The target, a DUF1330 domain-containing protein: MSKAYWVSCYREISDPKKYASYIQLAIPAIAAGGGVFLARDVAAYAYEDGQQDRTIIIEFPDLESARATHDGEAYAAALEALGDGAVRDIRLVGGVSQA

The starting binder, a 126-residue nanobody (VHH): QVQLVESGGGLVQAGDSLRLSCAASGRADYIMAVAWFRQAPGKEREFVAAIGLNRGRTYYADSVRGRFTISKDNAKNTVNLRMNSLKSEDTAIYYCAATYSDDDVVVLSADLYAYWGQGTQVTVSS

Co-folded model of the target and the binder:
């Protein structure tokens, strides 16, 4: 089975309290779903329409586990805590097949 | 669960130096920033210094800038606060705290830290 990737590009963090509350809930939810953080930083470089904002890459065992994590109750609680405190572009994508 | 343990506090005279250490254990691999806060008797807890664990960016309260230095030791998984030129107004309980974000908007606020140590007393006599 190919790995899958949760890619999150932040556009704005307007409420630091909601953001901090979200992270406290989101990290355990992601870990429980089998997610492993590969990147957690502000983008070092941005090109074309890219923005130098916080960029997250999380690896999952497969696309189903990434989707189940995002759609699960634990992550839903994290989203409730976040509310309107940040704007993100989040994509789940399958990795290329490995030999 | 992350456990934080402070050490290195004590009684010193004004002008002396002390080094505080904060040891992290447990599931600390998601922690992105560590800070020192202090609380003097009858006062609110105040920010002292913080360090982002990914890039090593440091933050200092104006009252300690130039006298205190925060640093990390990745091999020992500790964060240290070297306090030079201590003054009587530095007398306080010093707390180590850890949080999941190194964003500037999070690092400076006590209420955005998830884990706290028990504190270590620093007393500076005249």
């Amino acid at each position: 089975m190919s790995k899958a990737y949760w890619v999150s590009c932040y556009r704005e963090i307007s409420d630091p309290k909601k953001y901090a509350s979200y992270i406290q809930l989101a990290i355990p939810a992601i870990a429980a779903g089998g997610g492993v953080f590969l990147a957690r930083d502000v983008a070092a470089y941005a090109y074309e329409d890219g923005q130098q904002d916080r960029t997250i890459i999380i690896e999952f065992p497969d696309l189903e586990s990434a989707r189940a994590t995002h759609d699960g109750e634990a992550y839903a609680a994290a989203l409730e805590a976040l509310g309107d405190g940040a704007v993100r572009d989040i994509r789940l994508v399958g990795g290329v097949s490995q030999a | 669960q992350v456990q934080l343990v402070e050490s290195g506090g004590g009684l010193v005279q004004a002008g002396d130096s002390l080094r505080l250490s904060c040891a992290a254990s447990g599931r600390a691999d998601y922690i992105m920033a560590v800070a020192w806060f202090r609380q003097a008797p009858g006062k609110e807890r105040e920010f002292v210094a913080a360090i982002g664990l990914n890039r090593g960016r440091t933050y200092y309260a104006d009252s300690v800038r130039g006298r205190f230095t925060i640093s990390k030791d990745n091999a020992k998984n500790t964060v240290n606060l070297r306090m030079n030129s201590l003054k009587s107004e530095d007398t306080a309980i010093y707390y180590c705290a850890a949080t999941y974000s190194d964003d500037d908007v999070v690092v400076l606020s006590a209420d955005l830290y998830a884990y706290w140590g028990q504190g270590t007393q620093v007393t500076v006599s005249s």

The site had a helical part and a strand part. The target's helices supplied P16, K17, Y19, A20, I23, Q24, I27, P28 and A31, a largely nonpolar set, while its strands supplied I13 and the charged R40, D41 and R54. Residues are numbered sequentially along each chain, not by an antibody scheme.

In the starting nanobody, Y30 and M32 of CDR1 lay against the target's R40 and nearby surface, N54 and R55 of CDR2 met the target's D41, and the long CDR3 ran along the helical face to the target's R54. Each candidate was built on the best design so far, called the template, and compared with it. All structures and outcomes here were computed, not measured, and real binding may differ.

For binding to the target, Y30A+D103Q was predicted to be highly detrimental. The binder's Y30 had rested on the target's I27, A31 and F37, with a backbone hydrogen bond to R40. Its D103 had packed against the target's Y19 and R54, hydrogen-bonding to the first and forming a salt bridge with the second. The candidate had no reliable pose. Losing either the ring or the charge could have been responsible.

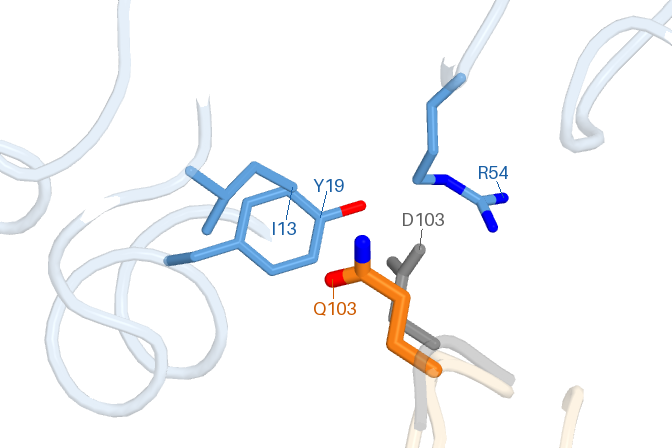
D103Q beside the target's I13, Y19 and R54, with the old side chain gray, the new one orange and target residues blue. Each close-up shows one of several predicted models, with close polar atoms joined by dashes; the discussion ignores those that don't recur across predictions.

Predicted affinity for the Y100I variant went down. In CDR3, Y100 had lain across the target's I23, Q24 and I27 and made a backbone hydrogen bond to R40. With isoleucine, the binder could not be placed with confidence. Being nonpolar was apparently not enough, perhaps because a short, branched side chain cannot cover a helix as a flat ring does.

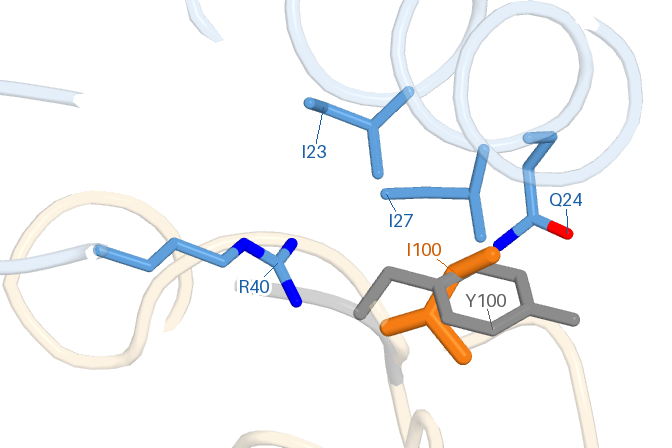
Y100I with the target's I23, Q24, I27 and R40.

The model said R55F+A114G left the interface about as strong as before, so the template stayed. In CDR2, F55 still touched the target's D41 but could not keep arginine's salt bridge, and in CDR3, G114 only grazed the target's Q24, where alanine had packed. Meanwhile the binder's R57 formed a salt bridge with D41, and its Y30 gained contact with the target's P28. The neighboring arginine may have covered for the missing one.

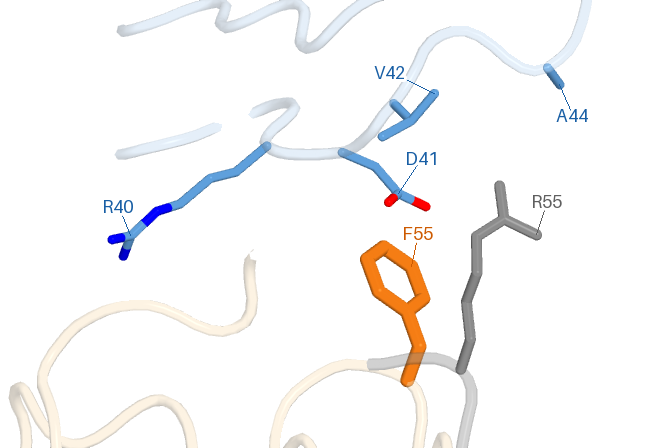
R55F near the target's R40, D41, V42 and A44.

N54R left the binder's predicted hold on the target looser than the template's. The CDR2 asparagine had hydrogen-bonded to the target's D41, and no dependable pose emerged without it. An arginine facing an aspartate sounds attractive, but this one may have been too long, or too near the target's R40 and the binder's own R55.

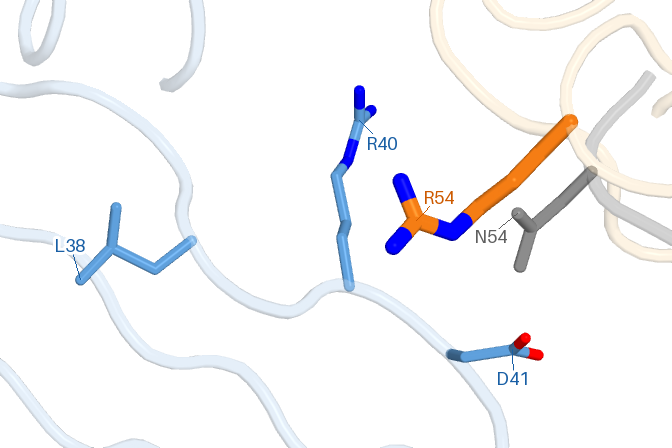
The binder's N54R with the target's L38, R40 and D41.

The computed effect of S101Y+D103Y on binding was strongly negative. The binder's S101 had only brushed the target's Y19 and I23, while D103 had paired with the target's R54. The model settled on no clear arrangement. Adding large rings so close together in CDR3 could have crowded the loop, and the salt bridge at 103 was no longer possible.

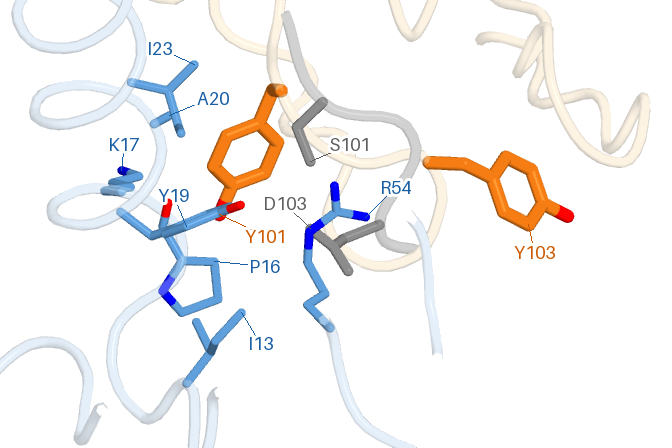
S101Y+D103Y among the target's I13, Y19, I23 and R54.

For binding, L112D was expected to be very damaging. This CDR3 leucine had nestled against the target's P16, K17 and A20, and the aspartate version gave no trustworthy complex. Despite the nearby lysine, the spot probably suits a greasy side chain, since burying a carboxylate against proline and alanine means stripping away its water for little return.

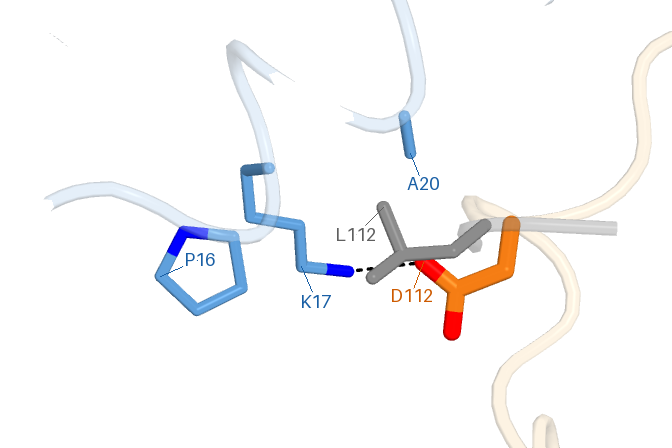
L112D facing the target's P16, K17 and A20.

Predicted affinity for Y100D fell steeply. The ring that had covered the target's I23, Q24 and I27 became a small acid, and the binder's position became uncertain. This was worse than isoleucine, consistent with paying both for the lost ring and for a charge on a mostly nonpolar patch.

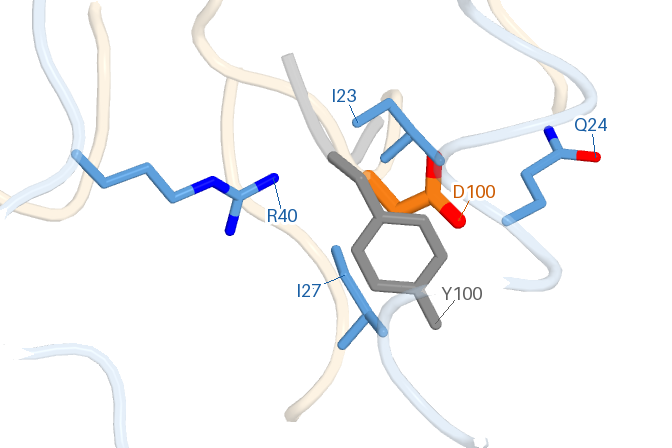
Y100D alongside the target's I23, Q24, I27 and R40.

According to the model, Y100F+D103Y weakened the interface. Phenylalanine kept a ring at the position that had faced the target's I23, Q24 and I27, while tyrosine removed the acid that had met the target's R54. No convincing pose resulted. The lost charge was a natural suspect, but the missing hydroxyl at 100 could not be cleared.

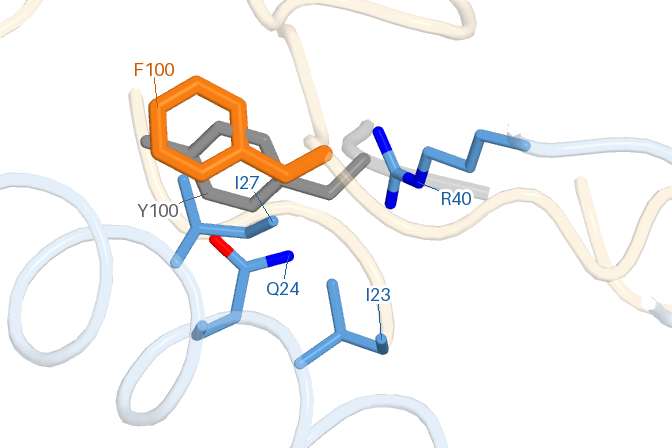
Y100F with the target's I23, Q24, I27 and R40.

D102W+A114N left the modelled hold on the target much looser. The binder's D102 had sat in a mixed environment, forming a salt bridge with the target's R54 but lying close to the like-charged D41. A114 had packed on the target's Q24. The new pair could not be positioned reliably. Any relief from repulsion may have been outweighed by the lost bridge, the bulk of tryptophan or the change at 114.

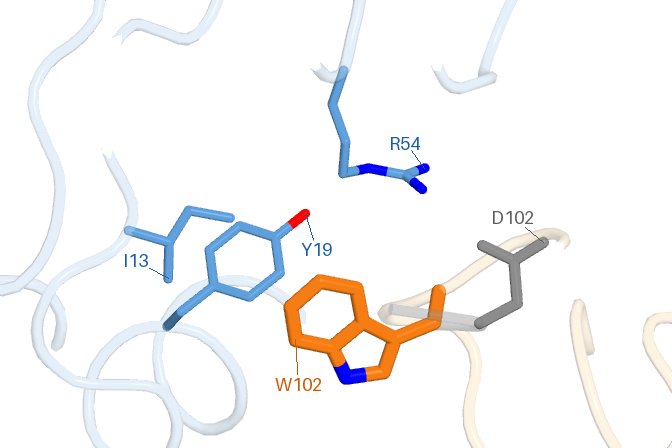
D102W near the target's I13, Y19 and R54.

The predicted effect of D103R+V105I was sharply negative. The binder's V105, which had touched the target's P16, grew by one carbon, while the acid facing the target's R54 became a base. The pose was unresolved. Charge reversal looked the harsher change, though this pair alone could not show that.

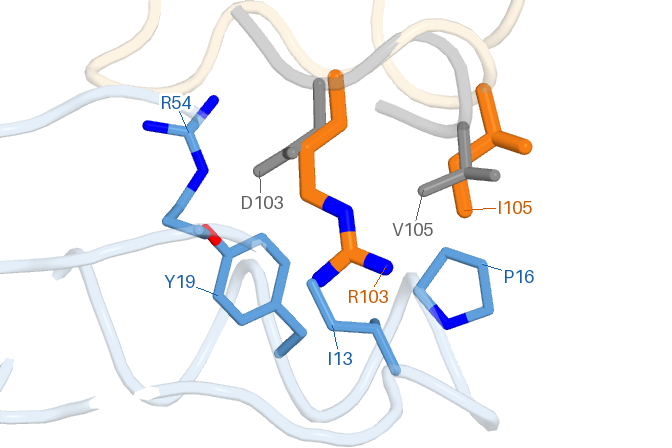
D103R+V105I laid onto the template's pose, with the target's I13, P16, Y19 and R54.

D103R by itself was predicted to be severely detrimental to binding, again with no credible pose. Reversing this charge was therefore enough without V105I, whose own effect stayed unknown. Where aspartate had engaged the target's Y19 and R54, the longer arginine presumably brought one positive charge up against another.

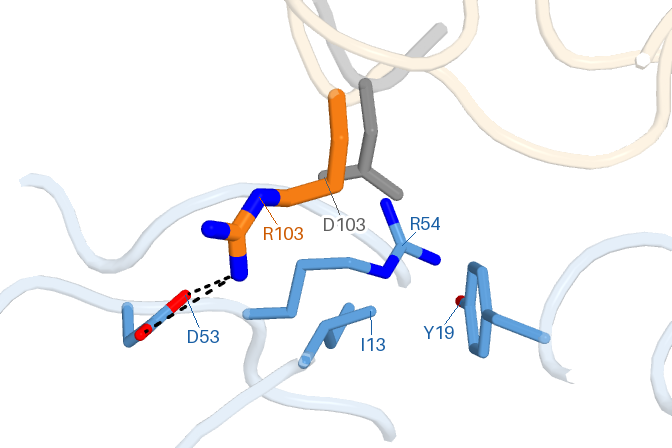
D103R with the target's I13, Y19, D53 and R54.

Predicted affinity for the A114P variant went up, and it became the template. Proline packed against the target's Q24 just as alanine had, so the contacts did not explain the gain. One possibility is that its ring, which restricts the backbone, steadied the end of CDR3 in a shape suited to binding.

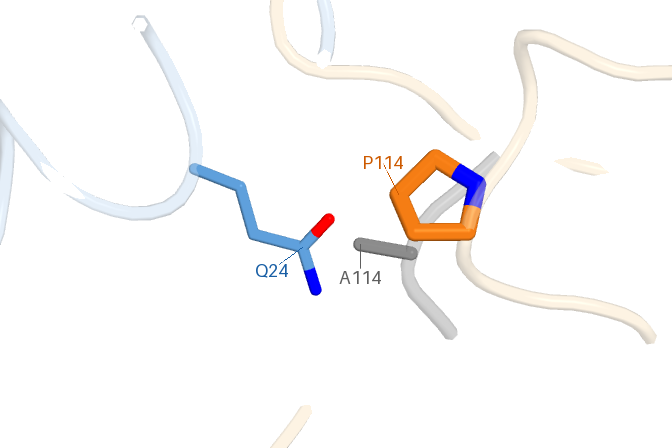
A114P next to the target's Q24.

On this new template, the model said V106F greatly weakened the interface. The CDR3 valine had leaned on the target's Y19, and with phenylalanine there was no well-defined complex. The space between loop and helix probably had room for a compact nonpolar group but not for a ring.

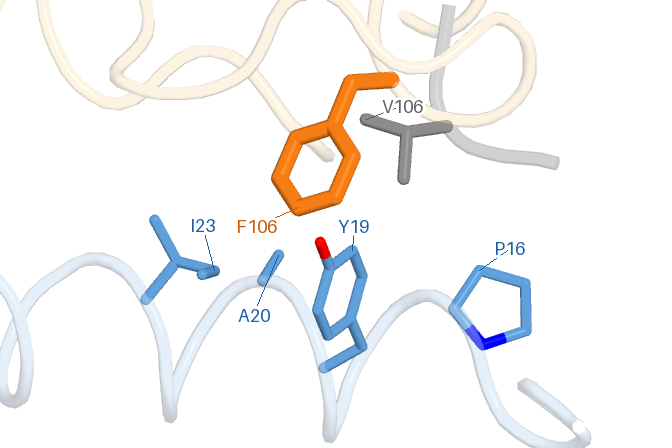
V106F against the target's P16, Y19, A20 and I23.

Y30K+D103E left the predicted hold far looser than the template's. The binder's Y30 had been packing on the target's I27 and F37, and D103 on Y19 and R54, but the candidate's placement was too uncertain to read. Lysine is a poor chemical match for that nonpolar patch, especially near the target's R40. Glutamate kept the charge with extra length, and its effect could not be separated from lysine's.

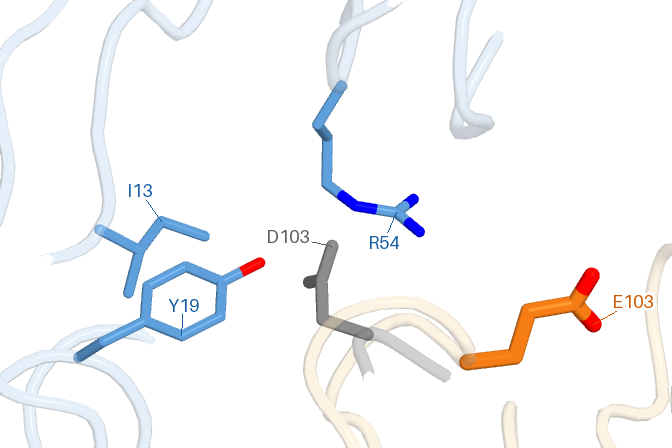
D103E laid onto the template's pose, beside the target's I13, Y19 and R54.

The modelled effect of D103N on binding was negative. Asparagine is nearly the shape of aspartate but neutral, and it lost the salt bridge to the target's R54 and the hydrogen bond and packing with Y19, merely skimming I13 and P16. The binder's V106 also came away from the target's Y19, and L112 from P16. This suggested that the charge at 103 helped seat a whole stretch of CDR3.

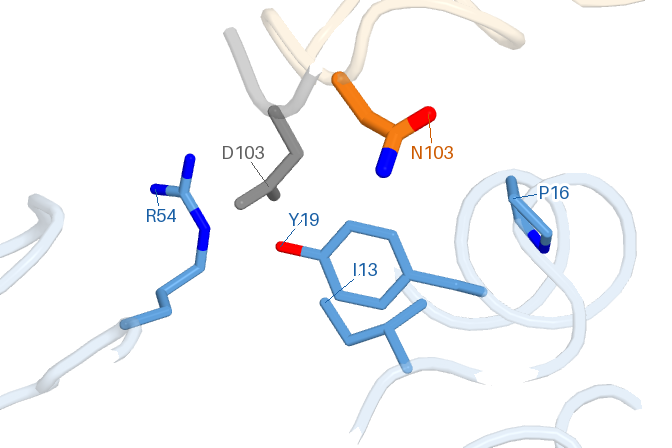
D103N with the target's I13, P16, Y19 and R54.

For binding, Y100F+L112F was predicted to be very unfavorable, although much of the interface survived. The binder's F112 touched the target's P16, K17 and A20 as leucine had. F100 kept Q24, I27 and the backbone bond to R40, but lost I23. The binder's Y30 gained the target's A31 and gave up its own backbone bond to R40. These modest shifts hardly explained so large a drop, and neither mutation could be singled out.

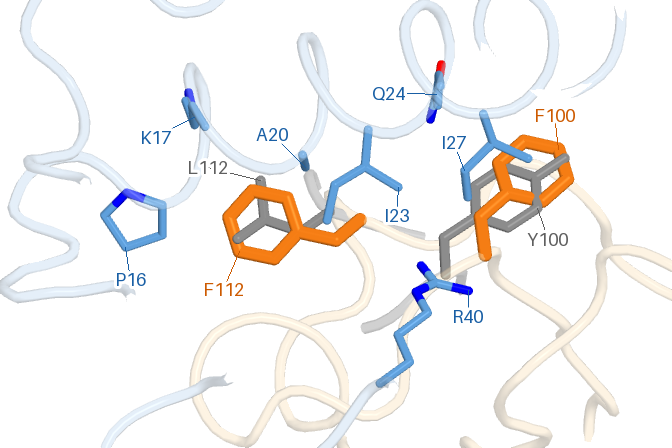
Y100F+L112F with the target's P16, K17, A20, I23, Q24, I27 and R40.

Predicted affinity for Y30F+S101N rose substantially, and both mutations joined A114P in the template. The binder's F30 kept the target's I27 and now packed on P28 and A31, leaving behind F37 and the backbone bond to R40. N101 pressed against the target's Y19 and I23, which serine had scarcely reached.

The surroundings shifted too. The binder's N54 traded its hydrogen bond with the target's D41 for one to the backbone of R40, and R55 stopped packing on D41. The binder's T99 and the backbone of Y100 both gained hydrogen bonds to the target's Q24, while Y100 let go of I23. A more hydrophobic ring at 30 and a fuller fit at 101 may have reseated the nanobody on the helix, but neither was tested alone.

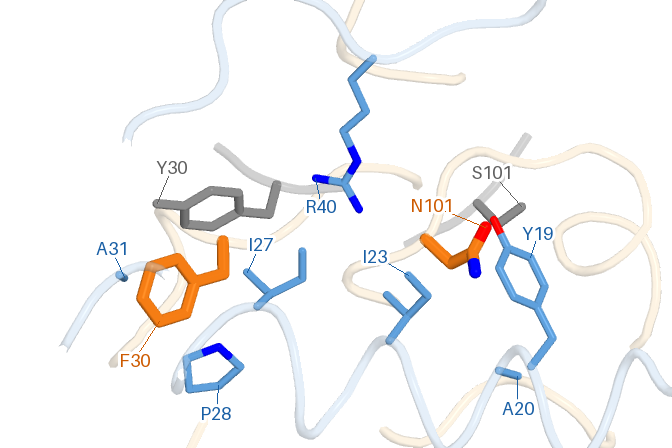
Y30F+S101N with the target's Y19, I23, I27, P28, A31 and R40.

The model said T99F weakened the interface drastically. This CDR3 threonine had just acquired a hydrogen bond to the target's Q24, which a phenylalanine side chain cannot make. No reliable pose was found, plausibly because the ring both removed that bond and demanded more space.

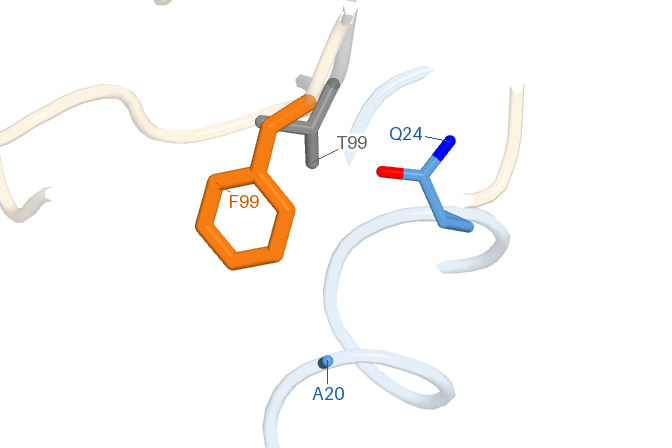
T99F laid onto the template's pose, near the target's A20 and Q24.

N101R left the expected hold on the target much looser. The binder's asparagine had fitted against the target's Y19 and I23, whereas arginine gave no clear placement. Together with the earlier candidate carrying tyrosine here, this hinted at a space for a modest side chain. A positive charge near the target's R40 may have added to the trouble.

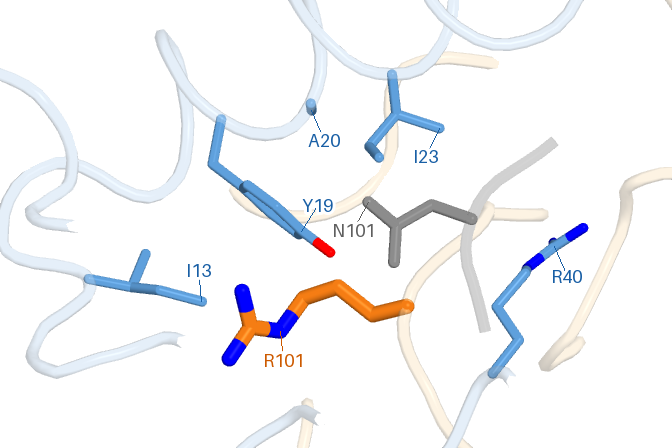
N101R among the target's I13, Y19, A20, I23 and R40.

The best design overall carried Y30F+S101N+A114P. It had a confidently modelled interface and was predicted to bind far better than the starting nanobody.

Its sequence: QVQLVESGGGLVQAGDSLRLSCAASGRADFIMAVAWFRQAPGKEREFVAAIGLNRGRTYYADSVRGRFTISKDNAKNTVNLRMNSLKSEDTAIYYCAATYNDDDVVVLSADLYPYWGQGTQVTVSS

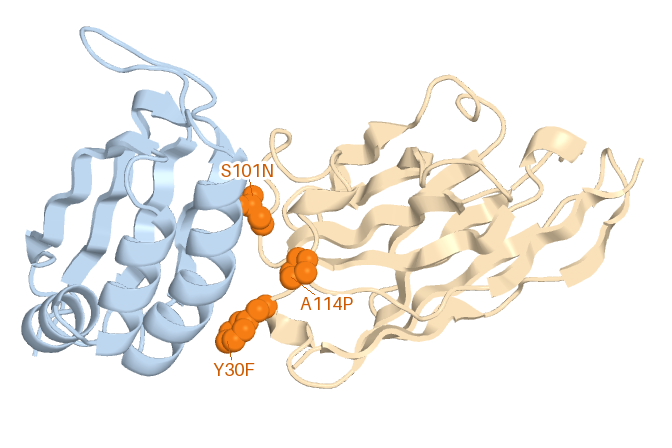
The whole final complex, with the target pale blue, the binder pale orange and side chains that differ from the start as orange spheres.

For this target, the predictions favor a binder that covers the helical face with well-sized side chains. That means aromatic rings at binder positions 30 and 100, with phenylalanine on the target's I27, P28 and A31 and tyrosine on Q24, I27 and P28. It also means a modest asparagine at 101 against the target's Y19 and I23, valine at 106 against Y19 and A20, and leucine at 112 against P16 and K17. Around the target's Q24, they favor a small hydrogen-bonding residue at 99 and proline at 114.

On the strands, the predictions favor matched charges. The target's R54 is best met by the binder's aspartates at 102 and 103, with the clearest evidence for 103. The target's D41 pairs with arginines at 55 and 57, though R55 appeared replaceable in the one pair tested, and asparagine at 54 reaches the backbone of the target's R40. The changes they disfavor are neutralizing or reversing the charge at 103, removing the ring at 100, placing acids at 100 or 112, and putting long or bulky side chains at binder positions 54, 99, 101 or 106.